# Nanobody variants against a DUF6884 domain

A lone aspartate sits at the edge of a mostly hydrophobic patch on the target, a DUF6884 domain-containing protein from Mycobacteriales. The patch spans two helices and their neighbouring loops, and the binder facing it is a nanobody (VHH). Every verdict on binding here, like every structure, is computed rather than measured.

Target sequence: MKGGVLVVVACAAAKREYPAPAAELYCSNHFTFMLTAARSEAADTTRVCGKPAGVAIVSALHGLVDLDTVIAPYDLKMGQPGACGPDLLAAQLCVRRPDEIIAMLPAAYLKALSAGVHLVNEAGIADIVLMDAFEAAPGIGYQRGVAASLLRNAGSIGTARLASIEVDSADG

Starting nanobody: QLQLVESGGGLVQAGGSLRLSCTASGSTYLMGWFRQGPGKEREFVAVIYWVRDLAYYVDSVKGRFTISRDNAKNTLYLQMNSLKSEDTAVYYCAAISSNGDYRFYWGKGTRVTVSS

Structure prediction before any mutation:
């Protein structure tokens, strides 16, 4: 079994115009902020729990992607025809088989990943625990508050400074 | 209801080759091979996401096994080369139907025995 903890973040619309490692391809401030928080959470999980932990990106095109995997820029959003669905994610989870996934994801990405996890768990292929880091913070402003808390408080999840702003309407 | 029928299993010497086939009764998003060795849990072998012709393999079979699909025959293949005794297992075809029900469907399996 592969095992360990996988912290996942979503891709971004803003991309470099040439192939790059996935961690460098997506170039929005929001993505960079979320990735930094995810790396901090993975490091804290290893320090606190003694379990292997890593970070991956949920790509609308490629599904789960390692940070160092070189991919070309693309123009596809989750939910569009051809976008990553639960079936692709289930295929990738058959290979990865983490014990736990800590999801720092927008709703559409979380829905697809949750369905993929359900597929492999119901089939008896894996026994993955999916944890939604944003369960009390569904909007982008609240999600950035959760990420900031992870950076400040090492290993804290689910406690976030709530932002009472229209961040979803200003999504960029 | 999606039905999957495997064939191609048998007895083979170590270092030998076999080709497994699986015919699906309907459209799929995903097809793949799993195996269960003696006294072991069922494990992933290979899967193909046919919409984009993407294939994924467990590390122990990379370079030795090749998964492929013939759309005209609605048939999944597993070409197994350089077989080892640890490849001995019942091999199961699995698929996710494209007809709205997101779950794995399983074949009955085909036995592969690799002798030294």
């Amino acid at each position: 079994m592969k095992g360990g903890v996988l912290v996942v973040v979503a891709c971004a619309a803003a991309k470099r115009e040439y192939p790059a490692p996935a961690a460098e391809l997506y170039c929005s401030n929001h993505f960079t902020f979320m990735l930094t928080a995810a790396r901090s959470e993975a490091a804290d999980t290893t320090r606190v729990c003694g379990k292997p932990a890593g970070v991956a990106i949920v790509s609308a095109l490629h599904g789960l992607v390692d940070l160092d995997t070189v991919i070309a820029p693309y123009d596809l959003k989750m939910g569009q025809p051809g976008a990553c669905g639960p079936d692709l994610l289930a295929a990738q989870l058959c290979v990865r088989r983490p014990d736990e996934i800590i999801a720092m994801l927008p709703a559409a990405y979380l829905k697809a990943l949750s369905a993929g996890v359900h597929l492999v768990n119901e089939a008896g292929i894996a026994d993955i625990v999916l944890m939604d880091a944003f369960e009390a913070a569904p909007g982008i402003g609240y999600q950035r508050g959760v990420a900031a808390s992870l950076l400040r408080n090492a290993g804290s999840i689910g406690t976030a400074r709530l932002a009472s702003i229209e961040v979803d309407s200003a999504d960029g | 209801q999606l039905q999957l029928v495997e064939s191609g299993g048998g007895l083979v010497q170590a270092g030998g080759s076999l080709r497994l086939s699986c015919t699906a009764s309907g459209s799929t998003y995903l097809m793949g091979w799993f195996r269960q060795g003696p006294g072991k849990e069922r494990e992933f072998v290979a899967v193909i996401y046919w919409v984009r012709d993407l294939a994924y393999y467990v590390d122990s079979v990379k370079g030795r096994f090749t998964i492929s699909r013939d759309n005209a025959k609605n048939t999944l293949y597993l070409q197994m080369n350089s077989l080892k005794s640890e490849d001995t297992a019942v091999y199961y075809c699995a698929a996710i139907s494209s007809n709205g029900d997101y779950r794995f469907y399983w074949g009955k399996g085909t036995r592969v025995t690799v002798s030294s």

Residues are numbered sequentially along each chain, not by an antibody scheme. The aspartate is target D87, on a helix that also presents L88, A91, Q92, C94 and V95. The starting binder covers this helix with Y29 and L30 from CDR1, Y49 from CDR2, and the framework residues F34, F44, V47 and Y56. Binder I96, Y102, F104 and W106, in and just after CDR3, cover target L119, A123 and I125, while binder R52 reaches the target loop at L61.

Each round mutates the best design so far, the incumbent, and is judged against it.

## CDR3 and the helix around target L119

Round 1 makes F104L in the binder's CDR3, and it is predicted to be damaging. The phenylalanine ring spans target L119, A123 and I125, whereas the leucine variant cannot be placed on the target with confidence. Leucine is also hydrophobic, so the likely shortfall is in reach and flat surface.

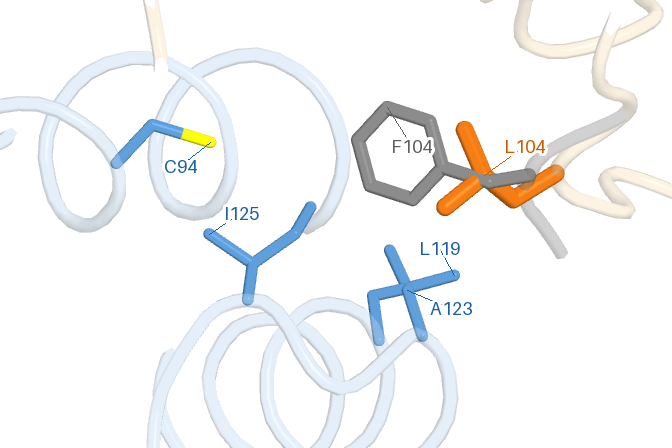
F104L overlaid on the incumbent's pose, with the old side chain in gray, the new one in orange, and target C94, L119, A123 and I125 in blue. Each close-up shows one of several predicted models, with close polar atoms joined by dashes; some don't hold up in repeat predictions, and the text doesn't count them.

In round 2, Y102T is predicted to be harmful. The tyrosine, in the same binder loop, rests against target L119. Threonine is much shorter and may cover that leucine poorly, although the variant yields no dependable complex in which to check this. Y102 stays.

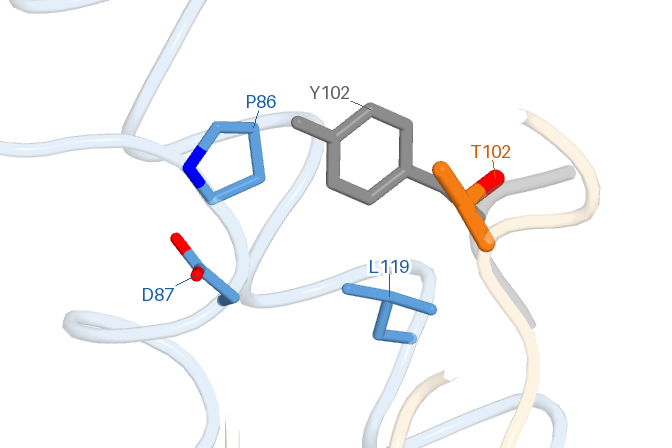
Binder Y102T beside target P86, D87 and L119.

## CDR2 and the surface around target L61 and L88

R52F, in round 3, is predicted to be damaging. From CDR2, the binder's arginine lies against target L61 and hydrogen-bonds to the backbone of both L61 and G82. A phenylalanine side chain cannot donate those bonds, which may be why the variant finds no convincing placement.

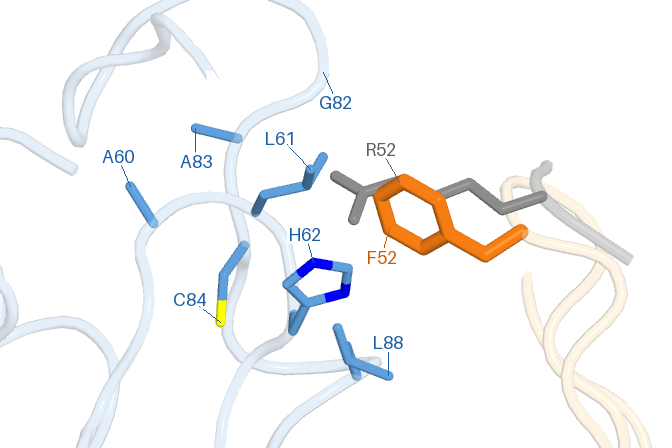
Binder R52F among target L61, H62, G82 and L88.

Round 4 tries R52L, which is predicted to be harmful. Leucine keeps some of arginine's aliphatic character but lacks the long reach and polar tip that engage the target backbone. The modelled complex is again too uncertain to read, and the incumbent keeps R52.

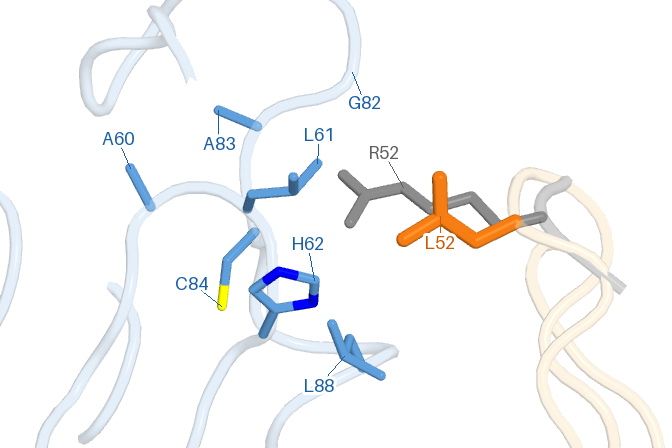
Binder R52L with target L61, H62, G82 and L88.

Round 5 brings W50I, and this CDR2 mutation is predicted to be strongly advantageous. Neither tryptophan nor isoleucine keeps up any contact with the target, so contacts do not explain the gain. One possibility is that the smaller side chain lets the loop settle in a way that suits its neighbours, binder Y49 and R52. The W50I variant becomes the incumbent.

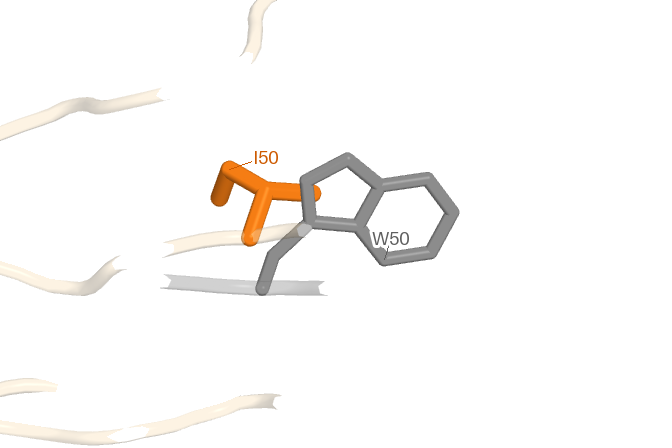
Binder W50I, with no target residue near enough to draw.

Next door, V51P is predicted to be helpful in round 6. Binder position 51 has no lasting contact with the target before or after, and the only change elsewhere is that binder Y56 comes away from target L88. The benefit may come from proline restricting the CDR2 backbone, though the contacts cannot show it. V51P is carried forward with W50I.

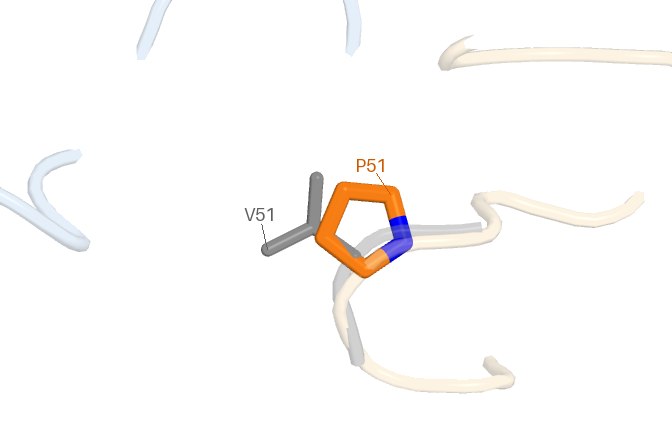
Binder V51P, with no target residue within drawing distance.

Round 7 tests R52Y, and it is predicted to be severely damaging. In the current incumbent, the arginine hydrogen-bonds to the backbone of target L61. Tyrosine bonds to the backbone of both L61 and G82 and lies against L61 and L88, while binder Y56 regains target L88. The interface looks richer, so the contacts do not account for the result. Arginine's charge or flexibility may matter in a way that a hydroxyl on a ring cannot replace.

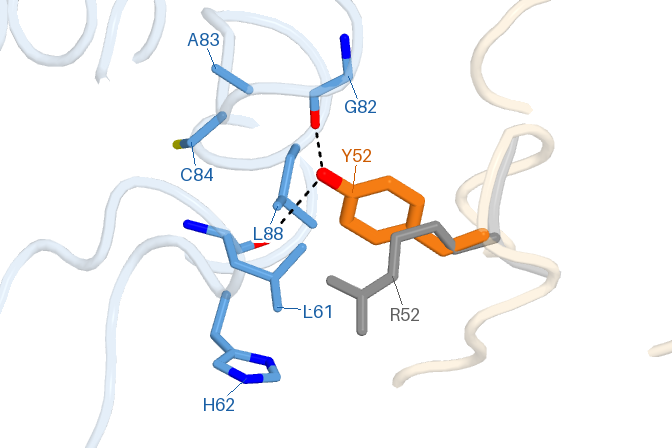
Binder R52Y near target L61, H62, G82 and L88.

The pair Y49R+Y56F, in round 8, is predicted to be very harmful. Beforehand, binder Y49 lies over target D87 and L88, and binder Y56 over target A91, Q92 and V95. Afterwards there is no reliable docked arrangement. An arginine near D87 could in principle form a salt bridge, but the pair removes a ring at one position and a hydroxyl at the other, and the blame cannot be divided. Both tyrosines stay.

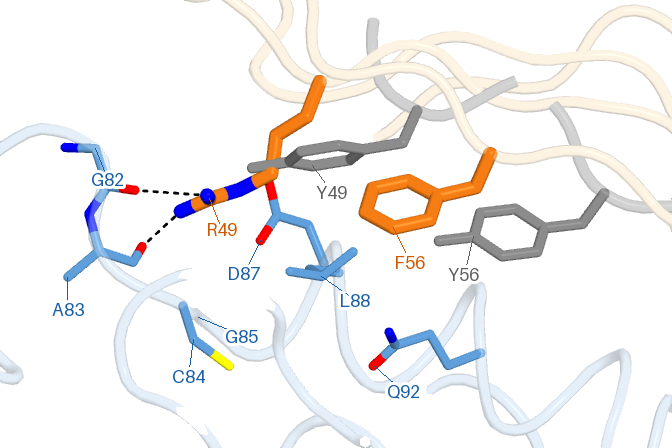
Binder Y49R+Y56F facing target D87, L88 and Q92.

Round 9 repeats R52L, now alongside I50 and P51, and it is again predicted to be harmful. The hydrogen bond to the backbone of target L61 disappears, and leucine forms no persistent contact in its place. A short nonpolar side chain seems to have little to offer this loop.

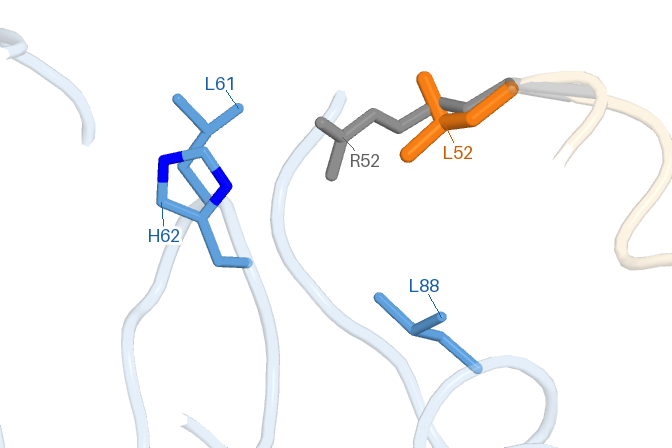
Binder R52L beside target L61, H62 and L88.

Y49H is predicted to be tolerated in round 10, ranking about level with the incumbent. Histidine preserves the tyrosine's packing against target D87 and L88 and adds a hydrogen bond to D87, while binder R52 picks up a bond to the backbone of target G82. A smaller ring apparently serves here, but the added bonds bring no clear gain, perhaps because they replace bonds to water. The incumbent retains Y49.

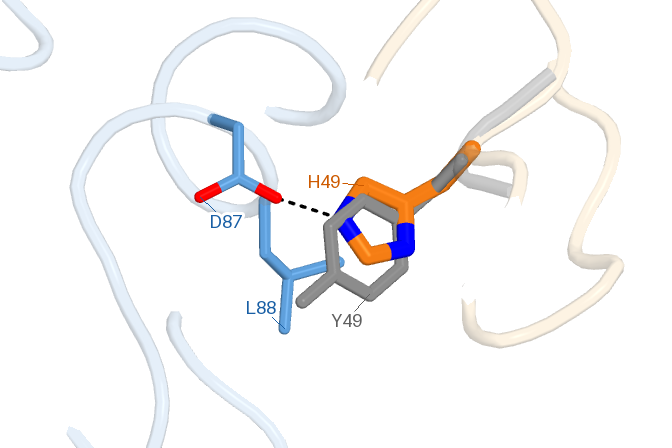
Binder Y49H against target D87 and L88.

Round 11 combines a CDR2 and a CDR3 mutation, R52V+R103I, and the result is predicted to be highly damaging. Valine gives up the bond to target L61 and makes no stable contact of its own. Binder position 103 only grazes target L119, whether it is arginine or isoleucine. The other results at position 52 make R52V the likelier cause, but this round does not separate the two, and neither is kept.

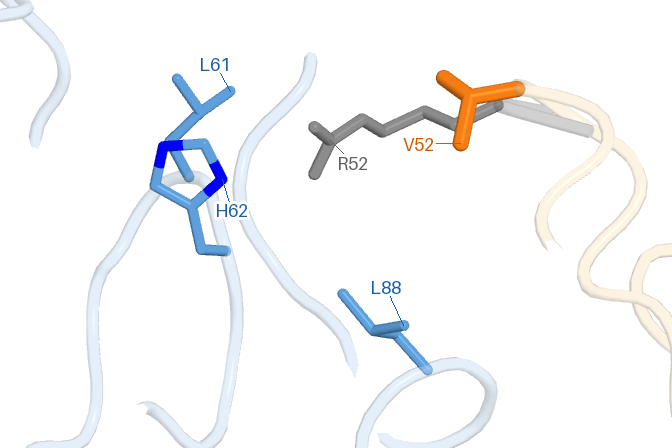
Binder R52V with target L61, H62 and L88.

## The hydrophobic surface from target A91 to I125

In round 12, F104L is applied to the current incumbent and is predicted to be harmful by a wide margin. Where phenylalanine touches target L119, A123 and I125, leucine reaches only A123. Binder F34 also loses its contact with target C94. This suggests that the large ring both fills the space at the end of the helix and supports the neighbouring framework packing.

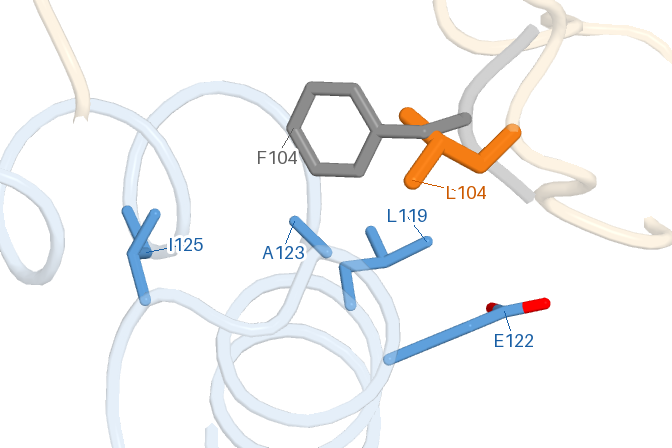
Binder F104L near target L119, E122, A123 and I125.

The framework mutation V47I, in round 13, is predicted to be harmless, with essentially no change in rank. Valine and isoleucine both sit on target A91. There appears to be room for the extra carbon but no new partner for it, and V47 remains.

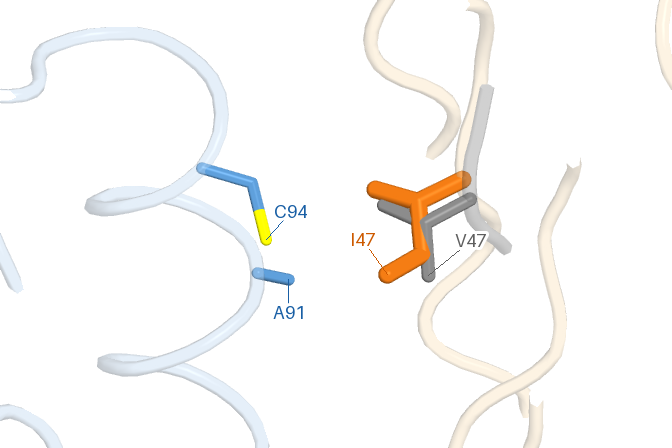
Binder V47I beside target A91 and C94.

Round 14 makes L30M in CDR1, which is predicted to be damaging. Both side chains meet target A91, so the contacts leave the loss unexplained. Branched leucine may fit over the small alanine at less cost than the more flexible methionine. L30 stays.

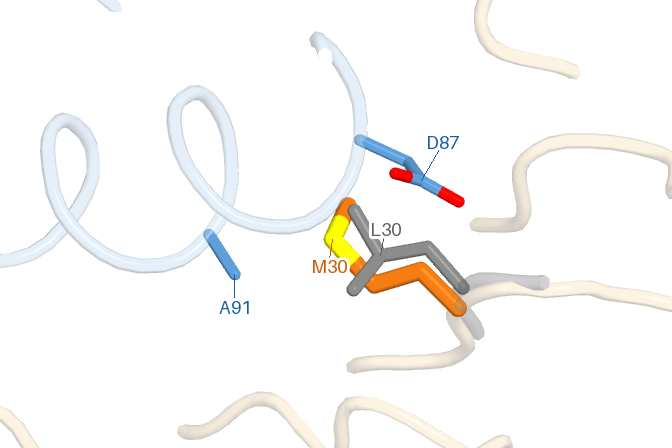
Binder L30M with target D87 and A91.

## The rim at target L61, P86 and D87

R52F returns in round 15, this time with I50 and P51 present, and is predicted to be very damaging. The ring settles against target L88, and the hydrogen bond to the L61 backbone is gone. Hydrophobic contact with the helix seems a poor exchange for what arginine provides at the loop, and the incumbent is unchanged.

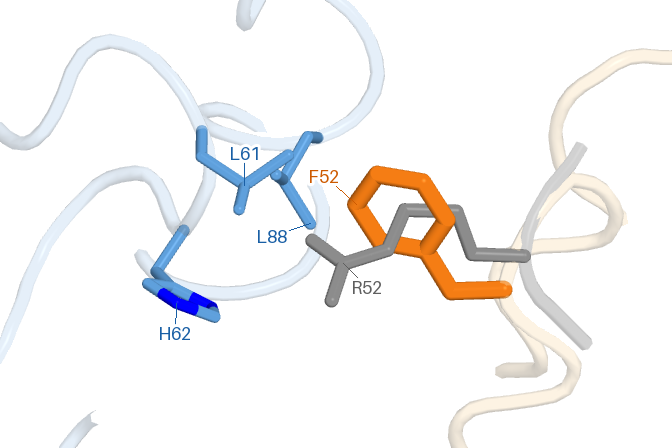
Binder R52F near target L61, H62 and L88.

Round 16 pairs CDR1 and CDR3 mutations in Y29S+Y102V, which is predicted to be advantageous. Binder Y29 only leans on target D87, whereas S29 hydrogen-bonds to it, a natural role for a small hydroxyl beside a carboxylate. Binder Y102 rests on target P86 in the incumbent, and V102 touches both P86 and L119. Elsewhere, binder R42 gains contact with target I125, Y56 with L88 and W106 with A123, while binder F104 lets go of I125.

Removing two bulky rings may let the nanobody seat itself a little differently, but neither mutation can be credited alone. Valine is close in shape to the threonine of round 2 and may suit this nonpolar spot better, although the two are tested in different backgrounds. Both mutations are kept.

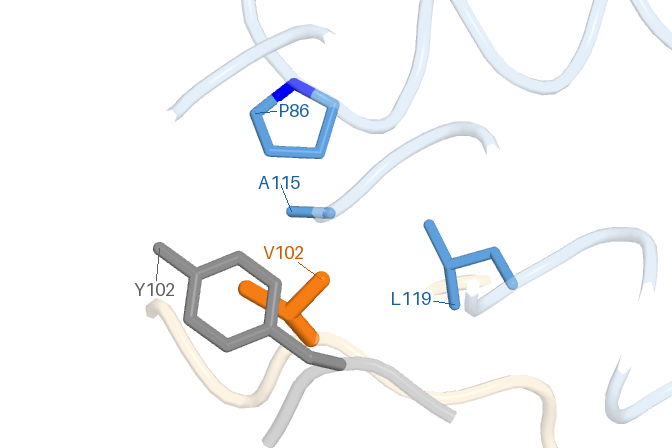
Binder Y102V among target P86, A115 and L119.

## The whole interface

The best design of the series is Y29S+W50I+V51P+Y102V. It is predicted to bind far better than the starting nanobody, and its interface is modelled with confidence.

Best sequence: QLQLVESGGGLVQAGGSLRLSCTASGSTSLMGWFRQGPGKEREFVAVIYIPRDLAYYVDSVKGRFTISRDNAKNTLYLQMNSLKSEDTAVYYCAAISSNGDVRFYWGKGTRVTVSS

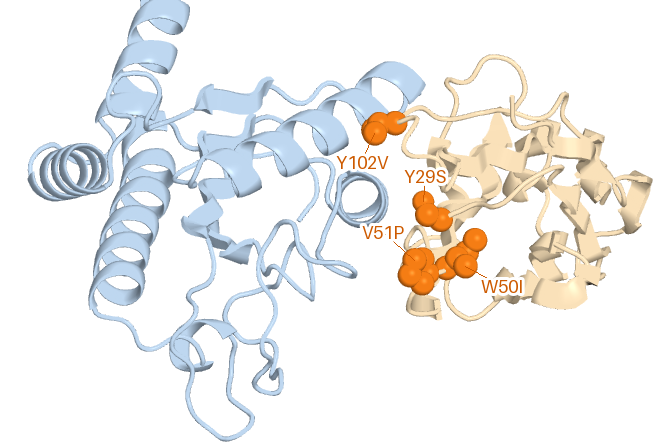
The whole final complex, with the target in pale blue, the binder in pale orange, and the side chains that differ from the start as orange spheres.

The predictions favor a broad hydrophobic face across both target helices. Binder L30 and V47 cover target A91, F34 and F44 meet C94, and Y56 stretches from L88 to V95 with a hydrogen bond to Q92. Binder I96, V102, F104 and W106 cover target L119 and A123, while binder R42 bonds to the A123 backbone and lies against I125. Several of these positions are never varied, so their roles rest on the modelled structure alone. Among those tested, position 104 favors the phenylalanine ring over leucine, position 30 favors leucine over methionine, and position 47 accepts valine or isoleucine.

At the rim, the predictions favor arginine at binder position 52, bonded to the backbone of target L61. Beside target D87, position 49 does about equally well with a tyrosine or a histidine ring. Serine at 29 and valine at 102 are favored as a pair over two tyrosines, and isoleucine at 50 and proline at 51 are each favored without steady contact with the target.

The changes to avoid, on these predictions, are trading binder R52 for an aromatic or aliphatic residue even when it adds contacts, shrinking F104 to leucine, introducing L30M or Y102T alone, and combining Y49R with Y56F.